Side-chain changes in a minibinder for an Enterococcus CheW-like protein

The starting design was a three-helix minibinder of 64 residues, modelled against a CheW-like domain-containing protein from Enterococcus. All structures and binding effects described here were inferred by computation, and none was observed experimentally.

Target sequence: MQMILFKMAQQYYLISADSVDEVIDAPSFTKVPLAPEWVEGLINLRGSVVTVIRLAKLIPIMEPAYEKNILIMKKQEETKGVLVEEVIEVLDITEDDIQLGNQETEHAVGVVTIGEKVASVIQIDHMIF

Starting binder sequence: PNPDFGASEKDLEEYLKTIIEFFEEDGKVNYEEAIRFLKFLADVNPKYRKLYEKIIKMVEKLQQ

This is the structural model for those sequences.
């Protein structure tokens, strides 16, 4: 299956490429008062308003010093952006290589070793849609 | 009492202005997108649900 490898601080993550329409450079955001902390703001993407979620505030991970990419995720007719530090590459991952975790968290799927890197496989659709 | 009860009308009008300004492009306000966004906030941030519902009604009045 194709997965997108990205990093947050000193950690590597994988998310299914089927959930991601495109990756863009993060533009300036419009802040929304009284939104949850994990709603970073709003952007205009080709004439449509897209809500951008900050991954570092949605799940308990170390906050990076900067966040320069947005994963444009789509489910049915809804579109959301997910702000991450840096997208690295798209990889083919075999399901058998995923070491499934016994996790109590809503987002964790498992772990994959990719050369020298250890990446956490996550799923966040249910948290943002 | 509900934590959304007693929000001042000035606070609601300020929030409304912020929302309308973001969804305005070329002098036109996309009220449908604004309402959709506020409904999303009500779903994901239920402690402010009554506040968002008040703002939605205010936006719907502007749409008419």
């Amino acid at each position: 299956m194709q997965m997108i490898l990205f990093k947050m601080a000193q950690q590597y993550y994988l998310i299914s490429a089927d959930s991601v329409d495109e990756v863009i450079d993060a533009p300036s955001f419009t802040k929304v008062p009284l939104a949850p902390e994990w709603v970073e703001g709003l952007i205009n993407l080709r004439g449509s308003v897209v809500t951008v979620i900050r991954l570092a505030k949605l799940i308990p991970i170390m906050e990076p010093a900067y966040e320069k990419n947005i994963l444009i995720m789509k489910k049915q007719e809804e579109t959301k952006g997910v702000l991450v530090e840096e997208v690295i590459e798209v990889l083919d991952i075999t399901e058998d290589d995923i070491q499934l975790g016994n996790q109590e968290t809503e987002h964790a799927v498992g772990v994959v070793t990719i050369g020298e890197k250890v990446a956490s496989v996550i799923q966040i659709d249910h948290m943002i849609f | 009492p509900n934590p959304d009860f007693g929000a001042s009308e000035k606070d609601l009008e300020e929030y409304l202005k912020t929302i309308i300004e973001f969804f305005e492009e070329d002098g036109k306000v996309n009220y449908e997108e604004a309402i959709r966004f506020l409904k999303f906030l009500a779903d994901v941030n239920p402690k402010y649900r009554k506040l968002y519902e008040k703002i939605i009604k205010m936006v719907e009045k502007l749409q008419q």

The binder sat against a largely nonpolar target loop, running from Thr30 to Val39, and the strands beside it. Its first helix rested Tyr15, Phe22 and Phe23 on this surface, and its second added Phe37, Phe40, Leu41 and Val44. Binder Tyr15, Asn45 and Tyr52 made hydrogen bonds to the loop's backbone. Each step changed the best binder so far, called the reference, which was initially the starting design.

Step 1 combined Phe22Ser and Asn45Trp. Phe22 had touched target Thr30, Leu42, Ile43 and Val49, while Asn45 had hydrogen-bonded to the backbone of target Leu34 and rested on Pro36. The pair appeared detrimental to predicted binding and was dropped. The variant could not be placed reliably. Lost nonpolar packing or a lost hydrogen bond could each have been responsible.

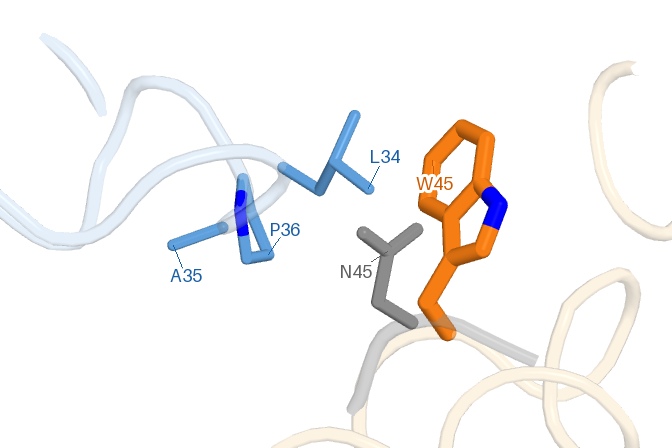
Asn45Trp laid onto the earlier pose near target Leu34, Ala35 and Pro36, with the old side chain gray, the new one orange and target residues blue. In every panel, a dashed line is a polar contact in that particular model; only those that persist from model to model count as bonds in the text.

Step 2 made Leu41Pro in the second helix, where the leucine had touched target Ala35. Relative to the reference, computed binding deteriorated. No dependable pose emerged. Proline lacks the backbone hydrogen needed within a helix, so it may have distorted this one.

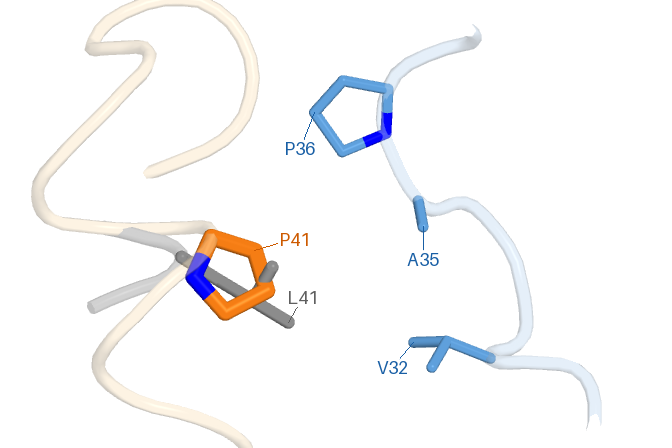
Leu41Pro beside target Val32, Ala35 and Pro36.

Step 3, Phe40Val, replaced a ring that had lain against target Trp38 and Lys80. Following the change, the modelled complex showed impaired binding. Its geometry was uncertain, but valine was probably too short to reach the surfaces the ring had covered.

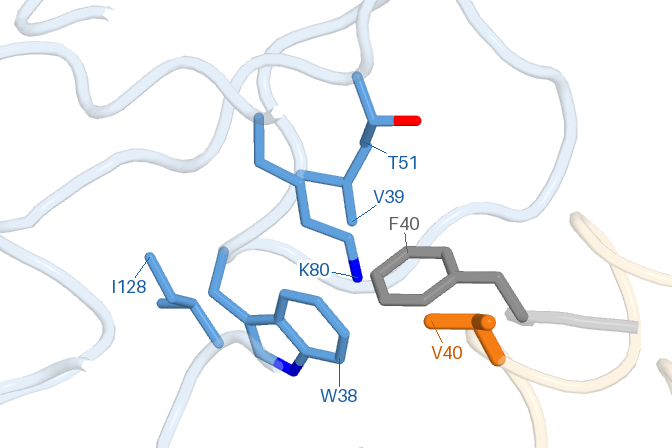
Phe40Val with target Trp38, Val39, Thr51, Lys80 and Ile128.

Step 4 paired Glu25Lys with Phe37Trp. Glu25, in a binder loop, had hydrogen-bonded to target Asn44, and Phe37 had nestled among target Val32, Leu42 and Thr51. The prediction was that recognition of the target would deteriorate should both be made. New contacts could not be assigned. The charge reversal may have cost the hydrogen bond, or the larger ring may have crowded its site.

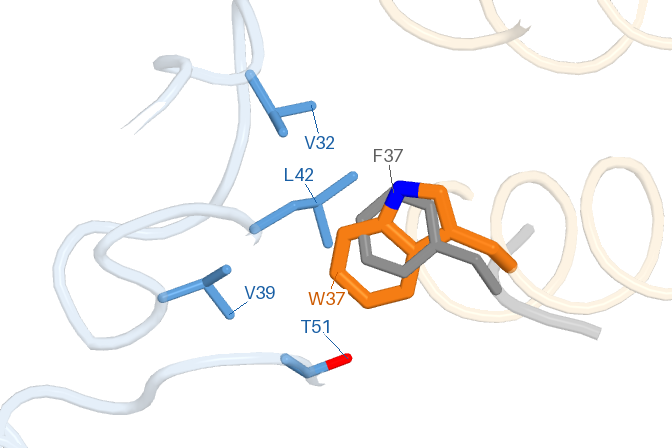
Phe37Trp among target Val32, Val39, Leu42 and Thr51.

Step 5 tried Phe37His and Asn45Val, replacing the ring on target Val32, Leu42 and Thr51 and the amide bonded to target Leu34. Together they rendered the binder less potent in predicted binding. The model settled on no clear arrangement. Histidine is more polar than phenylalanine and valine's side chain cannot hydrogen-bond, so either could have been a mismatch.

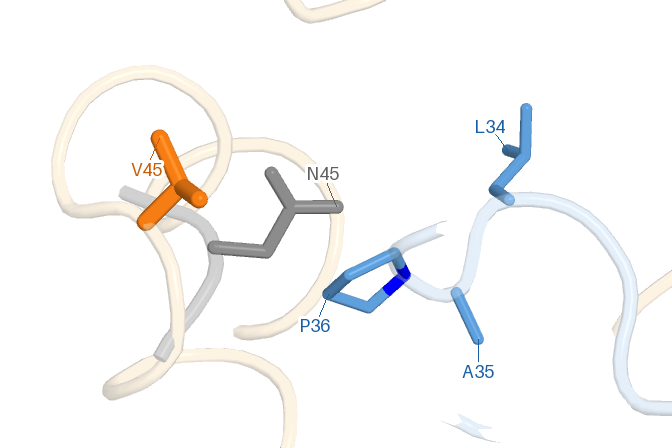
Asn45Val laid onto the earlier pose beside target Leu34, Ala35 and Pro36.

Step 6 introduced Glu33Ser and Phe37Lys in the second helix. Glu33 had only grazed target Ser48 and Val49, whereas Phe37 had covered the patch around target Leu42. The changes appeared harmful to computed binding. Although the pose was unresolved, placing a charge on a mostly nonpolar patch seemed the likelier cost.

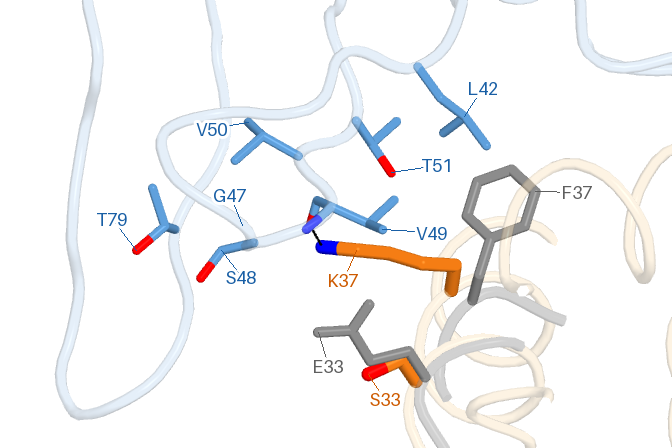
Phe37Lys and Glu33Ser near target Leu42, Ser48, Val49 and Thr51.

Step 7 made Tyr52Asn in the third helix, where the tyrosine had hydrogen-bonded to the backbone of target Leu34. Against the reference, predicted binding worsened. The binder's position became uncertain. Asparagine can also form hydrogen bonds, but it probably could not span the same distance.

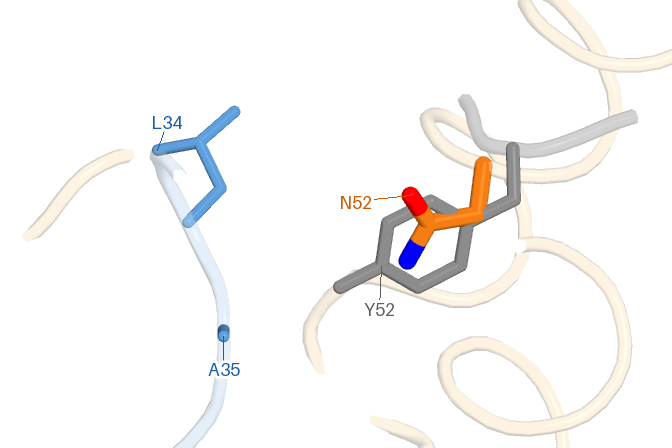
Tyr52Asn beside target Leu34 and Ala35.

Step 8 combined Phe37Ile and Phe40Pro. The former ring had touched target Val32, Leu42 and Thr51, and the latter target Trp38 and Lys80. After these changes, the complex showed weaker modelled binding. No trustworthy placement was found. Both aromatic surfaces were gone and proline may have bent the helix, but these effects could not be separated.

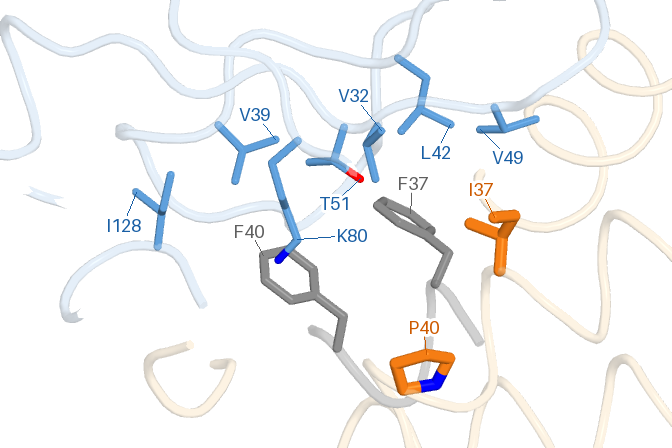
Phe37Ile and Phe40Pro with target Val32, Leu42, Thr51 and Lys80.

Step 9 paired Glu33Pro, at a glancing contact with target Ser48 and Val49, with Phe37Val, at the ring facing target Val32, Leu42 and Thr51. With both made, recognition was expected to decline. The contacts remained undetermined. Valine may have left the patch underfilled, and proline may have disturbed the second helix.

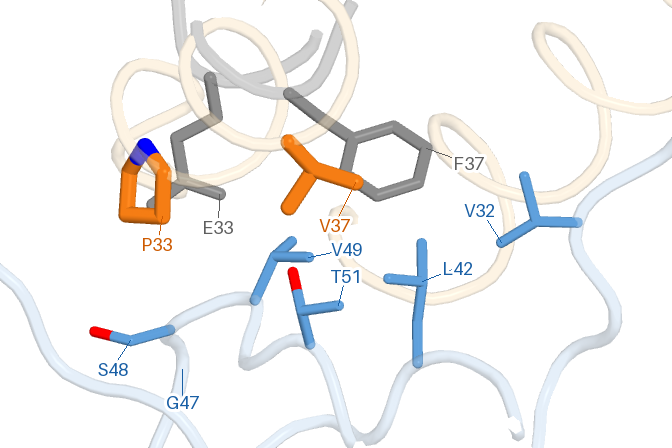
Phe37Val and Glu33Pro near target Val32, Leu42, Ser48, Val49 and Thr51.

Step 10 made Phe23Asn and Phe37Asp, whose original rings had rested on target Val49 and on the neighbouring Leu42 patch, respectively. The pair left the design a less potent binder in the model. It gave no credible pose. Polar side chains would probably have shed water here without finding enough partners in return.

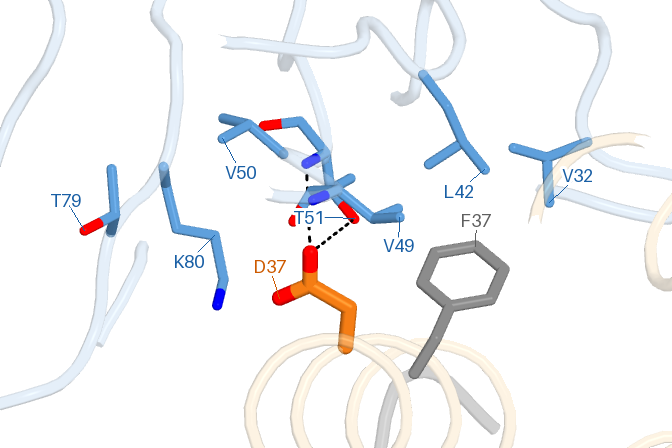
Phe37Asp among target Val32, Leu42, Val49 and Thr51.

Step 11 tried Phe23Val and Leu41Ile, at positions that had touched target Val49 and Ala35, respectively. These appeared unfavourable for predicted binding. The variant could not be docked with confidence. Both positions stayed nonpolar, which suggested that shape mattered, or that side chains branching close to the backbone suited these helices less well.

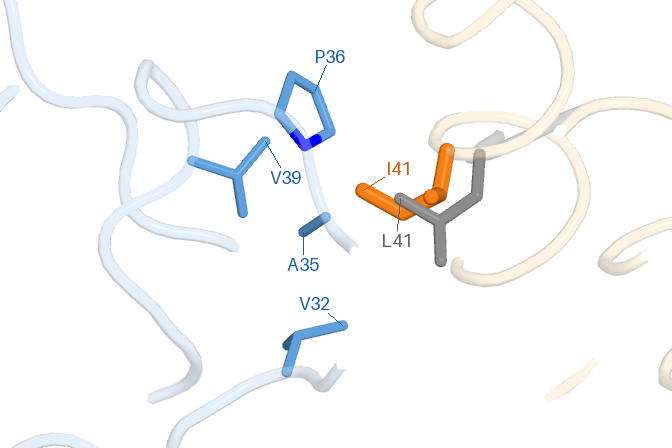
Leu41Ile beside target Val32, Ala35, Pro36 and Val39.

Step 12 was Phe37Tyr alone, adding a hydroxyl to the ring that met target Val32, Leu42 and Thr51. Compared with the reference, computed binding deteriorated. There was no reliable structure to inspect. Sensitivity to so small an addition suggested a snug site with little room for a polar group.

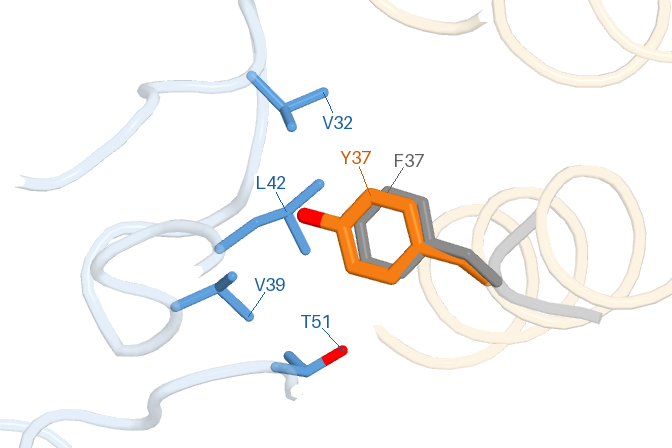
Phe37Tyr among target Val32, Val39, Leu42 and Thr51.

Step 13 combined Val44Trp and Tyr48Ile. Val44 had touched target Trp38 from the second helix, and Tyr48 had leaned on target Leu34 from the following loop. With the changes in place, the complex showed impaired binding in the prediction. Its arrangement was unclear. Crowding at binder position 44 and lost ring packing at 48 were both plausible causes.

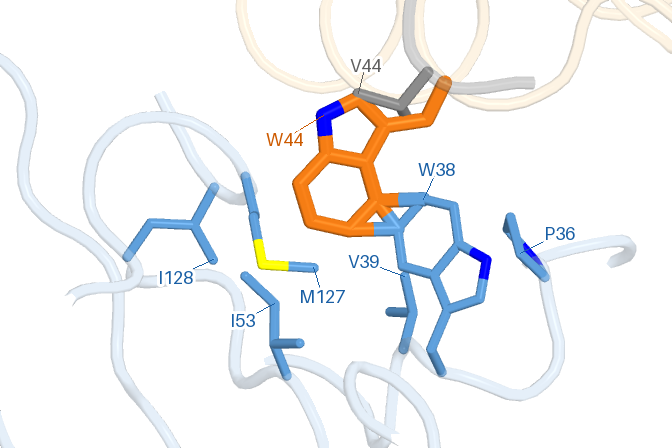
Val44Trp near target Pro36, Trp38, Met127 and Ile128.

Step 14 made Phe40Trp, enlarging the ring that lay on target Trp38 and Lys80. Should this change be made, the model indicated, recognition would improve greatly, and the variant became the reference. Trp40 kept those contacts, reached target Val39 and Thr51, and hydrogen-bonded to the backbone of target Ile128. Binder Phe22 also picked up target Pro33. The indole probably filled the site more completely while supplying an NH donor that phenylalanine lacks, a reading consistent with the poorer result for the small valine.

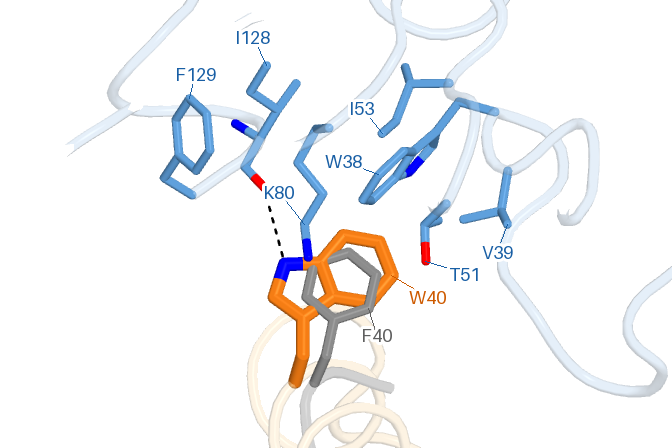
Phe40Trp with target Trp38, Val39, Thr51, Lys80 and Ile128.

Step 15 added Tyr15Thr and Leu41Phe to the Trp40 design. Tyr15 had hydrogen-bonded to the backbone of target Pro33 and lain against Pro33 and Leu34, while Leu41 had touched target Ala35. The changes rendered the binder less potent in computed binding and were not kept. Thr15 still touched target Pro33 but made no hydrogen bond, and Phe41 spread over target Val32, Ala35, Pro36 and Val39. Elsewhere, Phe22 traded target Val32 and Pro33 for Ile43 and Val49, binder Glu33 bonded to the backbone of target Val49, and Trp40 lost target Val39. The new contacts apparently did not repay the lost bond and shifted packing.

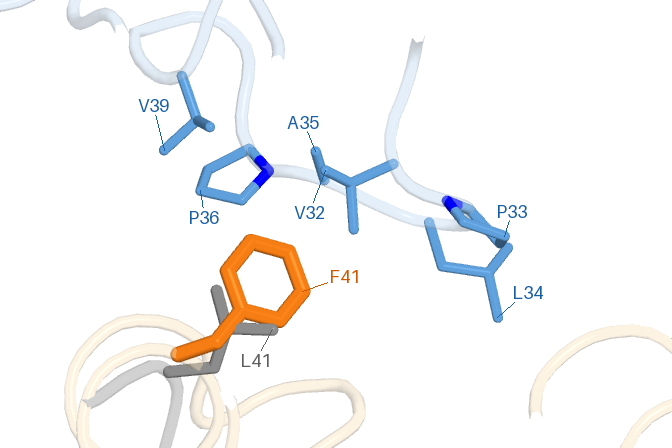
Leu41Phe beside target Val32, Ala35, Pro36 and Val39.

Step 16 paired Asn45Tyr and Tyr52Ile, replacing side chains that had both hydrogen-bonded to the backbone of target Leu34. This appeared severely detrimental to predicted binding. No convincing pose remained. Losing that hold on the target loop was a likely cause, though neither change was tested alone.

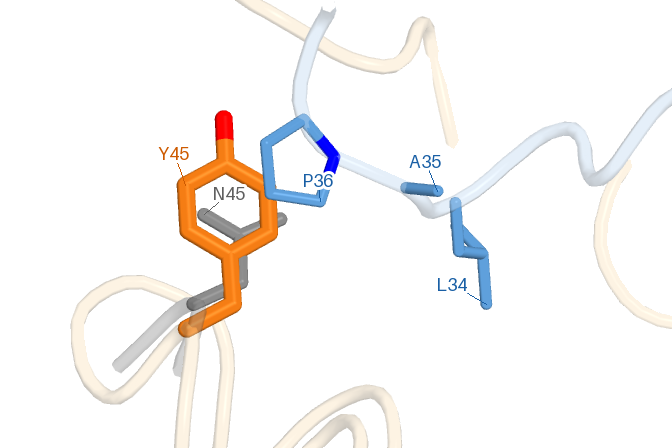
Asn45Tyr beside target Leu34, Ala35 and Pro36.

Step 17 made Phe22Ile and Glu33Ala. In the reference, Phe22 had touched target Thr30, Val32, Pro33 and Leu42, and Glu33 had just brushed target Val49. Relative to that design, modelled binding improved, and both changes were carried forward. Ile22 retained only target Thr30 and Leu42, and Ala33 had no lasting contact, so the contacts did not explain the gain. Alanine may have stabilised the helix or removed an unhelpful charge.

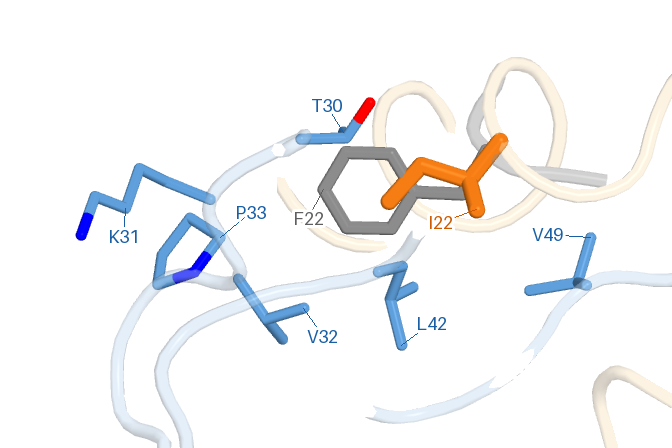
Phe22Ile near target Thr30, Val32, Pro33 and Leu42.

Step 18 combined Ile22Pro and Asp43Arg. Ile22 had rested on target Thr30 and Leu42, while Asp43, in the second helix, had made no consistent contact. Following the changes, the complex showed improved predicted binding, and this variant became the reference. Pro22 kept target Leu42, Arg43 hydrogen-bonded to the backbone of target Phe129, and binder Leu51 lost target Leu34. The long, positive arginine may have suited the end of the target chain, but its contribution could not be separated from the proline's.

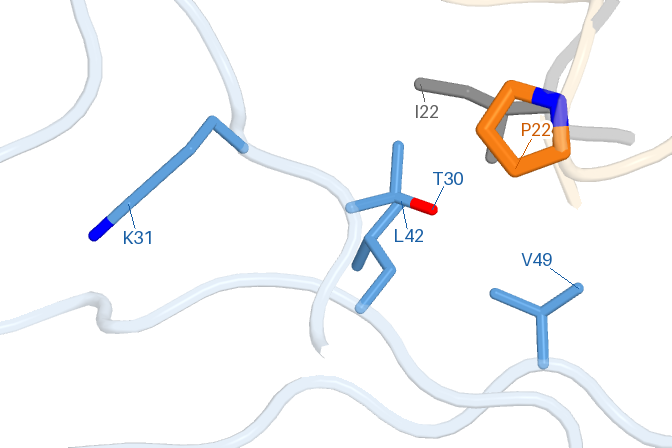
Ile22Pro near target Thr30, Lys31, Leu42 and Val49.

The best design overall came from step 18 and carried Phe22Pro, Glu33Ala, Phe40Trp and Asp43Arg relative to the start. Its predicted binding was far better than the starting design's, and its interface was modelled with confidence.

Final binder sequence: PNPDFGASEKDLEEYLKTIIEPFEEDGKVNYEAAIRFLKWLARVNPKYRKLYEKIIKMVEKLQQ

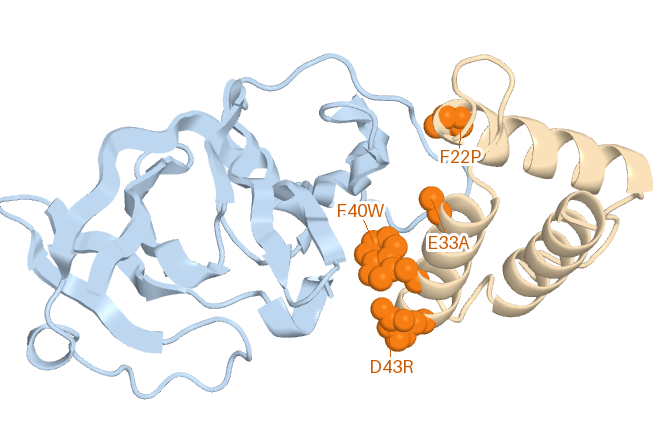
The whole final complex, with the target pale blue, the binder pale orange and the side chains that differ from the start as orange spheres.

Taken together, the predictions favoured closely fitted nonpolar packing, held by hydrogen bonds to the target's backbone. The clearest preference was tryptophan at binder position 40, packed among target Trp38, Val39, Thr51 and Lys80 and bonded to Ile128. Position 37 favoured phenylalanine against target Val32, Leu42 and Thr51. Every variant that replaced it fared worse, although only tyrosine was tested alone.

Along the target loop, the predictions favoured keeping binder Tyr15, Asn45 and Tyr52, whose polar ends reached the backbone of target Pro33 or Leu34, with the most direct evidence for Tyr52. Binder Thr18, Phe23, Val44 and Tyr48 supplied the surrounding packing, and no variant that replaced Leu41 improved on it. There was more freedom elsewhere in the binder, where isoleucine or proline at 22, alanine at 33 and arginine at 43 each belonged to a favourable pair. The predictions argued against shrinking the rings at 37 and 40, putting polar or charged groups at 37, placing proline within the second helix, and giving up the hydrogen bonds to the target loop.